The target was a metalloregulator ArsR/SmtB family transcription factor from Alphaproteobacteria.

Target sequence: MRSLASRHRLMILCSLLGGELSVGELGERLGLTQSNLSRHLATLRDEGLVGTRRARTTIYYRITSERVLPILTELYKLFCAEGGVEQGPS

Starting nanobody, numbered sequentially along the chain: DVQLVESGGGSVQAGGSLRLSCAASGRTSGILLVAWFRQAPGKEREFVVAILRYNRLTSYADSVKGRFTISVDNAKDTVYLQMNSLKPEDTAVYYCAALARIPGTYENREYWGLGTQVTVSS

Computed backbone of the complex, before any changes:
């Protein structure tokens, strides 16, 4: 769970909900450099939350642990979503 | 926009079975994962199960493992929750929820159904 204390690592996991992404694609989506991302990705790999697939010169990341799902569904409003669109005055 | 409609709730004796459905409509291609939650009177809403659409990775709450099974019918944009060996402790309103990508962004939005009542009598 401590690996998920970083906002960037949570945003990486949210980005991977739709499928595999390369480091370049993650950097573009999140506005992060490749070197910045590699530290976060290494932490997520070490925790067993993501895995890799190599296609020639490109490494793709994907969610591989079911432990991510309850975490993101519980924390979704705080980190992954536009945060529970305000419920208006009612 | 995504709309979720639950059905299949009802009353059953302990040990019985029910099958819940969650029918999704609208921009369903953007759905990334679907989850079931439940809330019993006087208790906080609790996670039951989630499934990630692209690879079918699935996680169950410990309290339902081995008794509940989630499945997906992509042709009907419908998710099912088979609930077997039901116990009185499973009595709750069951909510279907989905996380869907907001087009043109990396942000996601949650959508909720209105819930379906499940009552398990001893």
């Amino acid at each position: 769970m401590r690996s998920l204390a970083s906002r960037h690592r949570l945003m990486i996991l949210c980005s991977l909900l739709g499928g595999e992404l390369s480091v370049g694609e993650l950097g573009e989506r999140l506005g992060l450099t490749q070197s910045n991302l590699s530290r976060h990705l290494a932490t997520l790999r070490d925790e067993g939350l993501v895995g890799t697939r190599r296609a020639r010169t490109t490494i793709y990341y994907r969610i591989t642990s079911e432990r991510v799902l309850p975490i993101l569904t519980e924390l979704y409003k705080l980190f992954c979503a536009e945060g529970g669109v305000e419920q208006g005055p009612s | 926009d995504v709309q979720l409609v639950e059905s299949g709730g009802g009353s059953v004796q302990a040990g019985g079975s029910l099958r819940l459905s969650c029918a999704a409509s609208g921009r369903t291609s953007g759905i990334l994962l679907v989850a079931w939650f439940r809330q019993a009177p006087g208790k906080e809403r609790e996670f039951v199960v989630a499934i990630l659409r692209y690879n079918r990775l699935t996680s169950y709450a410990d309290s339902v493992k081995g008794r509940f099974t989630i499945s997906v019918d992509n042709a009907k944009d419908t998710v099912y929750l088979q609930m077997n060996s039901l116990k009185p402790e499973d009595t709750a309103v069951y909510y279907c929820a989905a996380l869907a990508r907001i087009p043109g962004t990396y942000e996601n939005r949650e959508y909720w159904g209105l819930g379906t009542q499940v009552t398990v009598s001893s």

Every structure and every change in binding described here came from computational prediction, not measurement.

Round 1 tried A35P/L57S/S59H in the nanobody, and computed binding went down. In CDR2, L57 had lain along target T64, S65 and E66, while S59 hydrogen-bonded to the E66 backbone and touched target L69. Binder A35 had only grazed target T73. The variant could not be placed reliably, so its new contacts were unknown.

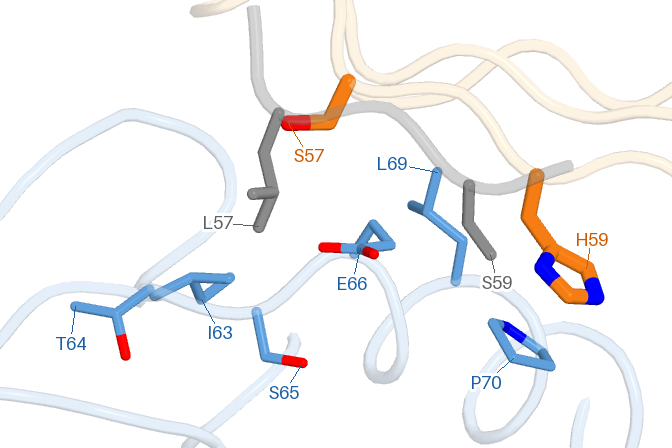
S59H and L57S are shown near target T64, S65, E66 and L69, with old side chains gray, new ones orange and target residues blue. Throughout, dashed lines are the polar contacts of just the one model drawn; the text counts only contacts that most of the models share.

In round 2, Y54L/T58D was predicted to impair binding. The binder's Y54 ring had covered target L17, G18 and G19, and T58 had brushed target E66 and L69. No dependable pose emerged, but leucine may have covered the glycine loop poorly, or aspartate may have repelled E66.

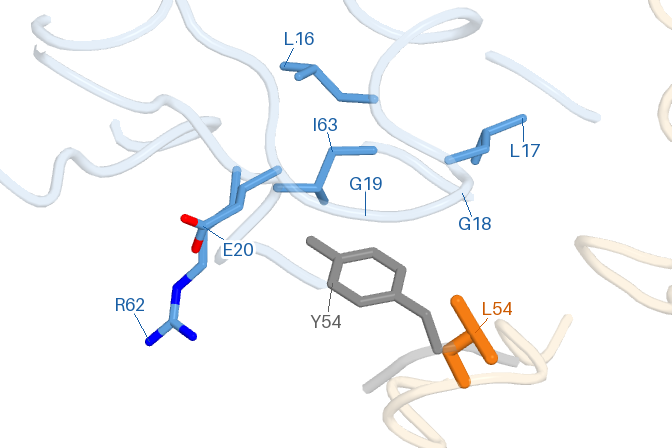
Y54L is shown beside target L17, G18 and G19.

With L32T/L57F/S59R, round 3 gave what was expected to be a much weaker binder. These substitutions altered the CDR1 leucine resting on target L17 and both CDR2 residues lying against target E66. The resulting placement was uncertain, and no single change could be blamed.

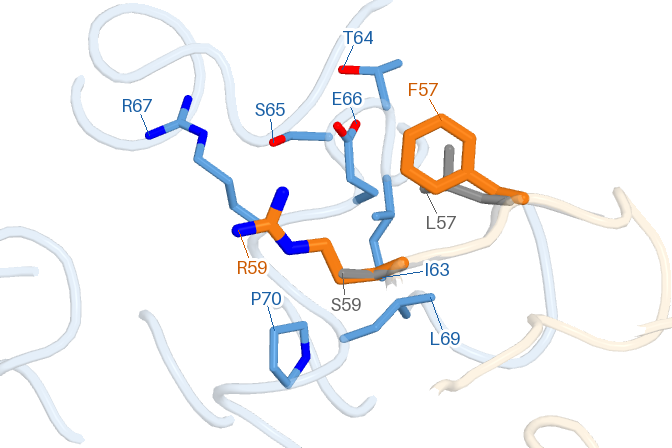
S59R and L57F are overlaid on the earlier pose near target T64, E66 and L69.

Round 4 introduced L57E/Y106V/N108R, and computed binding fell sharply. In CDR3, Y106 had leaned on target R29, and N108 had shared a backbone-to-backbone hydrogen bond with target E82. The new geometry was unresolved, though a glutamate at binder position 57 could have been repelled by target E66.

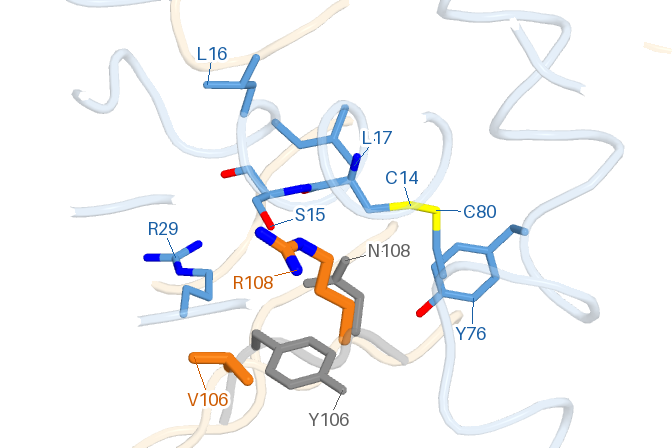
N108R and Y106V are superimposed on the earlier pose near target C14, R29 and Y76.

L52V/L57F/R109S, in round 5, left computed binding about level. The shorter V52 kept target L17 and L69 but lost I63, which the larger F57 picked up. Binder position 109 gave up its faint contact with target A81 and E82. As the nanobody shifted, its T58 replaced S59 in hydrogen-bonding to target E66, and its F47 and A50 left target P70 and L69. Gains and losses apparently cancelled, and the starting sequence remained the working design.

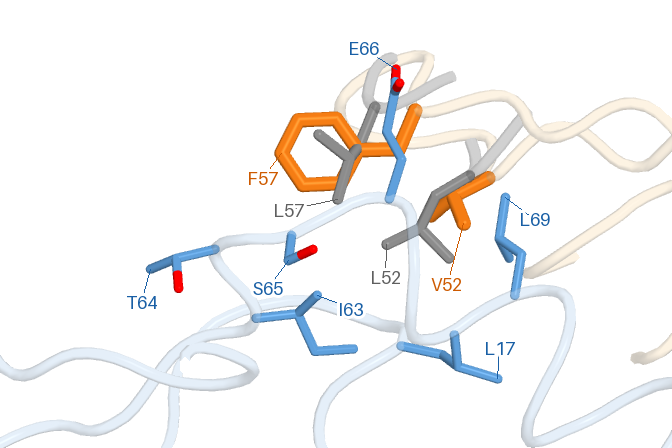
L57F and L52V are shown with target L17, I63, E66 and L69.

The round 6 pair, L52F/N108F, was predicted to impair binding severely. Binder L52 had nestled among target L17, I63 and L69, where a rigid ring may not have fitted. That remained a guess, since the variant had no trustworthy pose and binder N108, by target E82, had changed too.

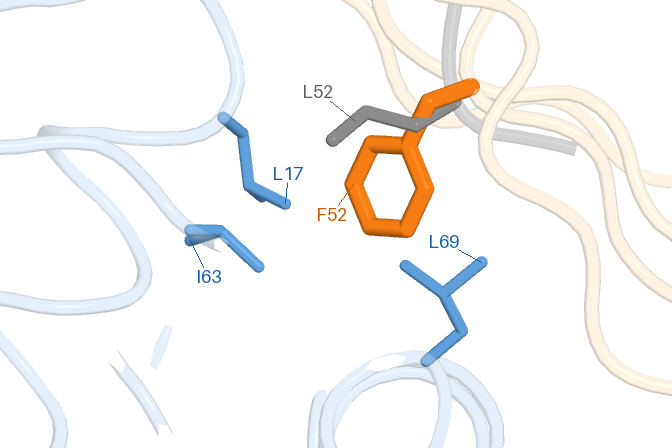
L52F is laid onto the earlier pose among target L17, I63 and L69.

Round 7 tested L32Y alone, and computed binding dropped steeply. Leucine had made a hydrophobic contact with target L17, whereas tyrosine yielded no convincing complex. Its long aromatic side chain was perhaps too large for this spot.

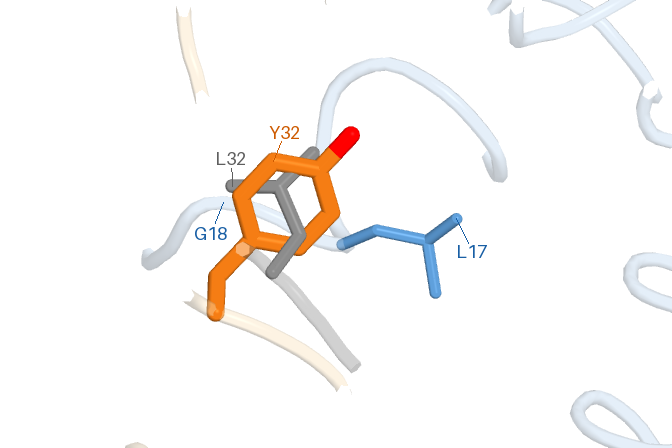
L32Y is shown next to target L17 and G18.

In round 8, L32H/L99I was predicted to improve binding. H32, smaller than tyrosine, retained target L17 and also reached G18. In CDR3, the β-branched I99 kept target Y76 and added L17. Broader packing around L17 plausibly outweighed the loss of binder N108's backbone bond to target E82, although neither substitution was tested alone. This became the working design.

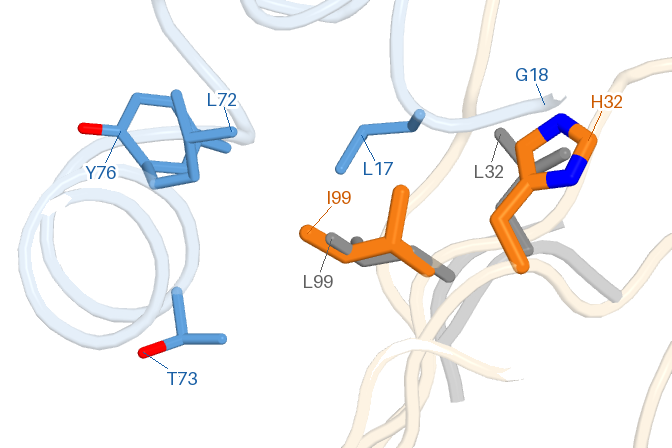
L99I and L32H are shown against target L17, G18 and Y76.

Round 9 added N55I/T58Y, and the result was expected to be a far weaker binder. In the working design, N55 only skimmed target I63, as T58 did target E66 and L69. Such marginal contacts did not explain the drop, and the variant offered no reliable structure to inspect.

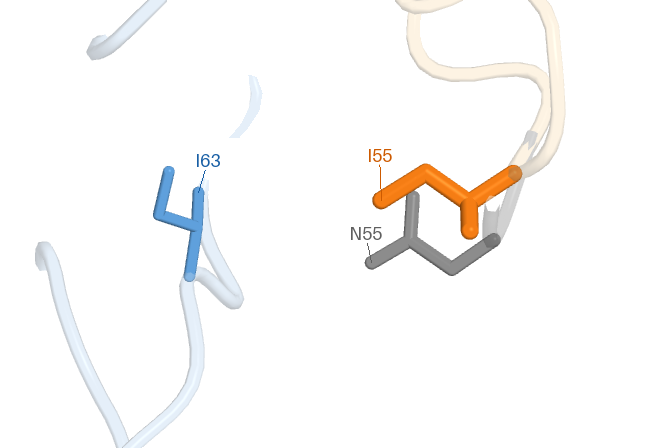
N55I is shown beside target I63.

S59R/I99V followed in round 10 and sent computed binding far down, leaving the placement unclear. Arginine may have been too long to replace serine against the target E66 backbone, consistent with the declines whenever position 59 had been enlarged. Valine may also have been too short to span target L17 and Y76 as isoleucine had.

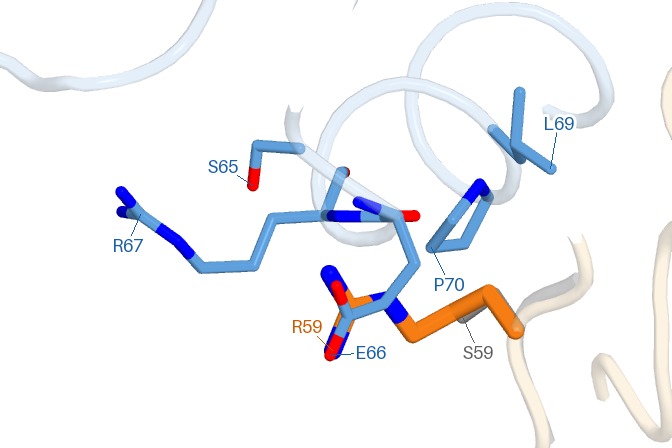
S59R is overlaid on the earlier pose near target E66 and L69.

For round 11, L57R/N108I was predicted to impair binding greatly. Binder L57 had lined target residues I63 through E66, and N108 had by now found a hydrogen bond to the target C14 backbone. No credible pose was obtained, but arginine put a charge at a packing position, and isoleucine's side chain could not make that bond.

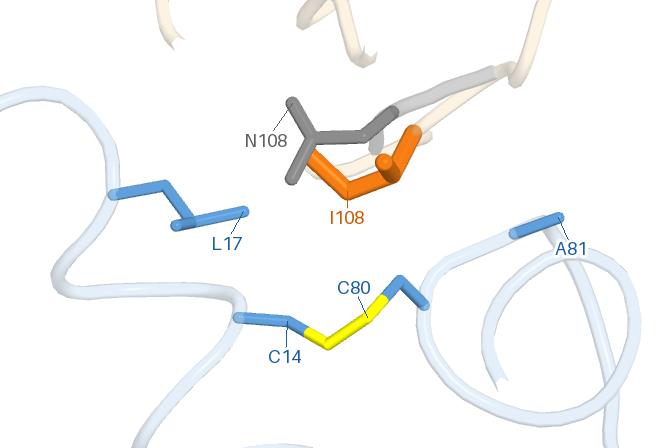
N108I is superimposed on the earlier pose near target C14, L17 and C80.

Round 12 brought E107A/N108L, with computed binding essentially unchanged. Binder position 107 had no persistent contact before or after, while L108 traded the hydrogen bond for nonpolar contact with target C14. That bond therefore seemed dispensable, pointing to R57 or isoleucine's shape as the previous round's problem. Neither substitution was kept.

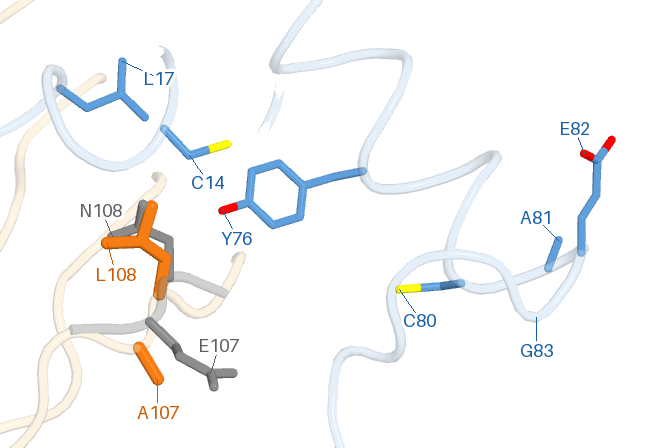
N108L and E107A are shown near target C14, C80 and E82.

With R53M/Y106H/E107G in round 13, computed binding went up. H106 stayed against target R29 and added a hydrogen bond, which a neutral histidine can accept from arginine. Binder positions 53 and 107 made no lasting contact in either form, but could have acted through charge or loop flexibility, so the credit could not be assigned. All three entered the working design.

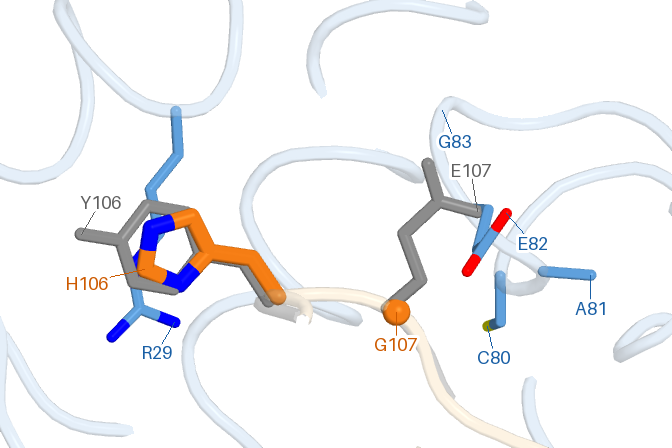
Y106H and E107G are shown with target R29, A81 and E82.

Round 14 tested E110M alone, which was predicted to improve binding greatly. Glutamate had rested only on target Y76, whereas methionine lay across T73, Y76 and K77 on one helix face. A flexible nonpolar chain probably suited the threonine methyl, aromatic ring and lysine stem better than a carboxylate did. The binder's R45 backbone gained a hydrogen bond to target K77, and its N108 now bonded to target Y76 through the side chain instead of the backbone. Binder H106 lost its bond to target R29, suggesting that bond was not essential. M110 was carried forward.

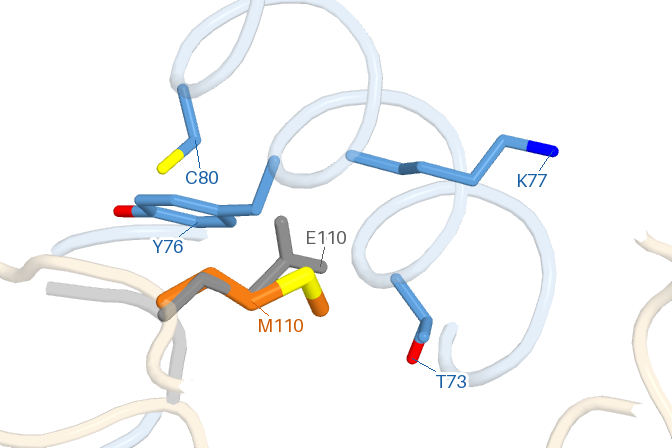
E110M is shown against target T73, Y76 and K77.

The round 15 variant, V34M/I99L/M110L, was expected to be a much weaker binder. Both new leucines lost target T73, and L110 also lost K77, while binder position 34 remained without stable contact. The nanobody shifted, gaining contacts with target L69 and C80, but its F37 and R45 released target K77 and its N108 left target C14. Side-chain shape, beyond hydrophobicity, seemed to matter here, though an indirect effect of M34 was possible.

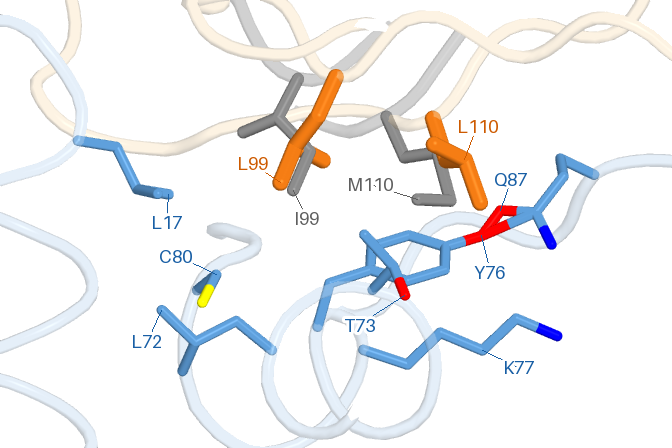
M110L and I99L are shown with target L17, T73, Y76 and K77.

In round 16, A35T/Y54W/H106F made little difference to computed binding. T35 gained a hydrogen bond to target T73, and F106 stayed on target R29. W54 kept target G18, G19 and R62 and reached E20, but gave up L17 and tyrosine's bond to the I63 backbone. Elsewhere, binder L33 met target L69, while binder F37 left target T73 and binder N55 lost its own bond to I63. The exchanges apparently balanced, and the working design stood.

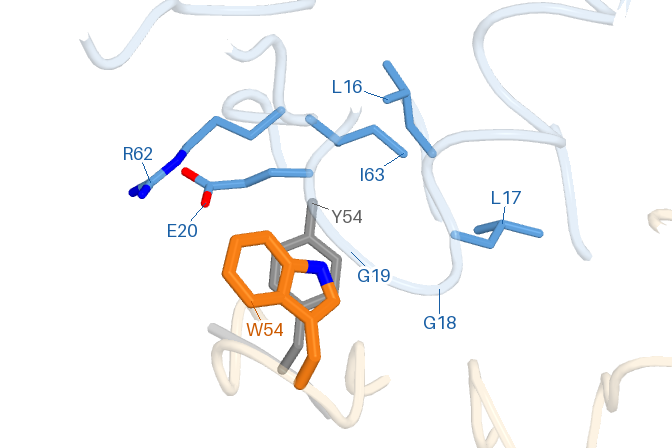
Y54W is shown near target L17, G18, G19, E20, R62 and I63.

The best design came from round 14, carried L32H/R53M/L99I/Y106H/E107G/E110M, and was expected to be a far stronger binder than the start, with a confidently modelled interface.

Final sequence: DVQLVESGGGSVQAGGSLRLSCAASGRTSGIHLVAWFRQAPGKEREFVVAILMYNRLTSYADSVKGRFTISVDNAKDTVYLQMNSLKPEDTAVYYCAAIARIPGTHGNRMYWGLGTQVTVSS

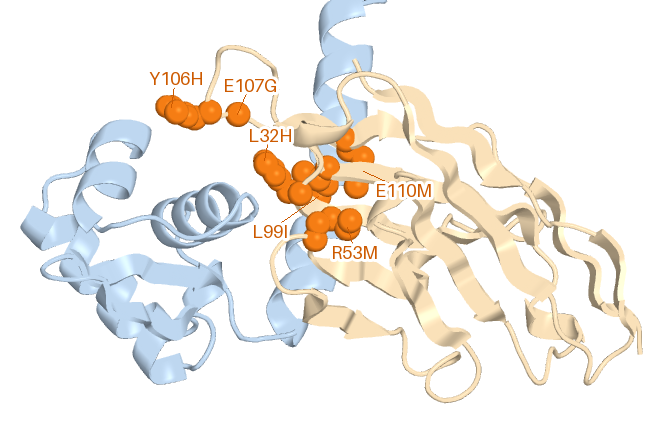
The final complex is shown with the target pale blue, the binder pale orange and side chains differing from the start as orange spheres.

Overall, the predictions favored well-fitted nonpolar packing on target L17 and the helix bearing L69, T73, Y76 and K77. The clearest preference was for methionine over glutamate at binder position 110, supported by isoleucine at 99 and framework residues F37, R45, F47 and W112. Around target L17–G19 and I63–E66, the favored binder had a compact histidine at 32, an aliphatic residue at 52, an aromatic at 54, a hydrophobe at 57 and a small serine at 59. A ring at 106 suited target R29, and 108 accepted asparagine or leucine. The predictions argued directly against tyrosine at 32 and, on the weaker evidence of combined substitutions, against charge at 57, extra bulk at 52 or 59, and leucines together at 99 and 110.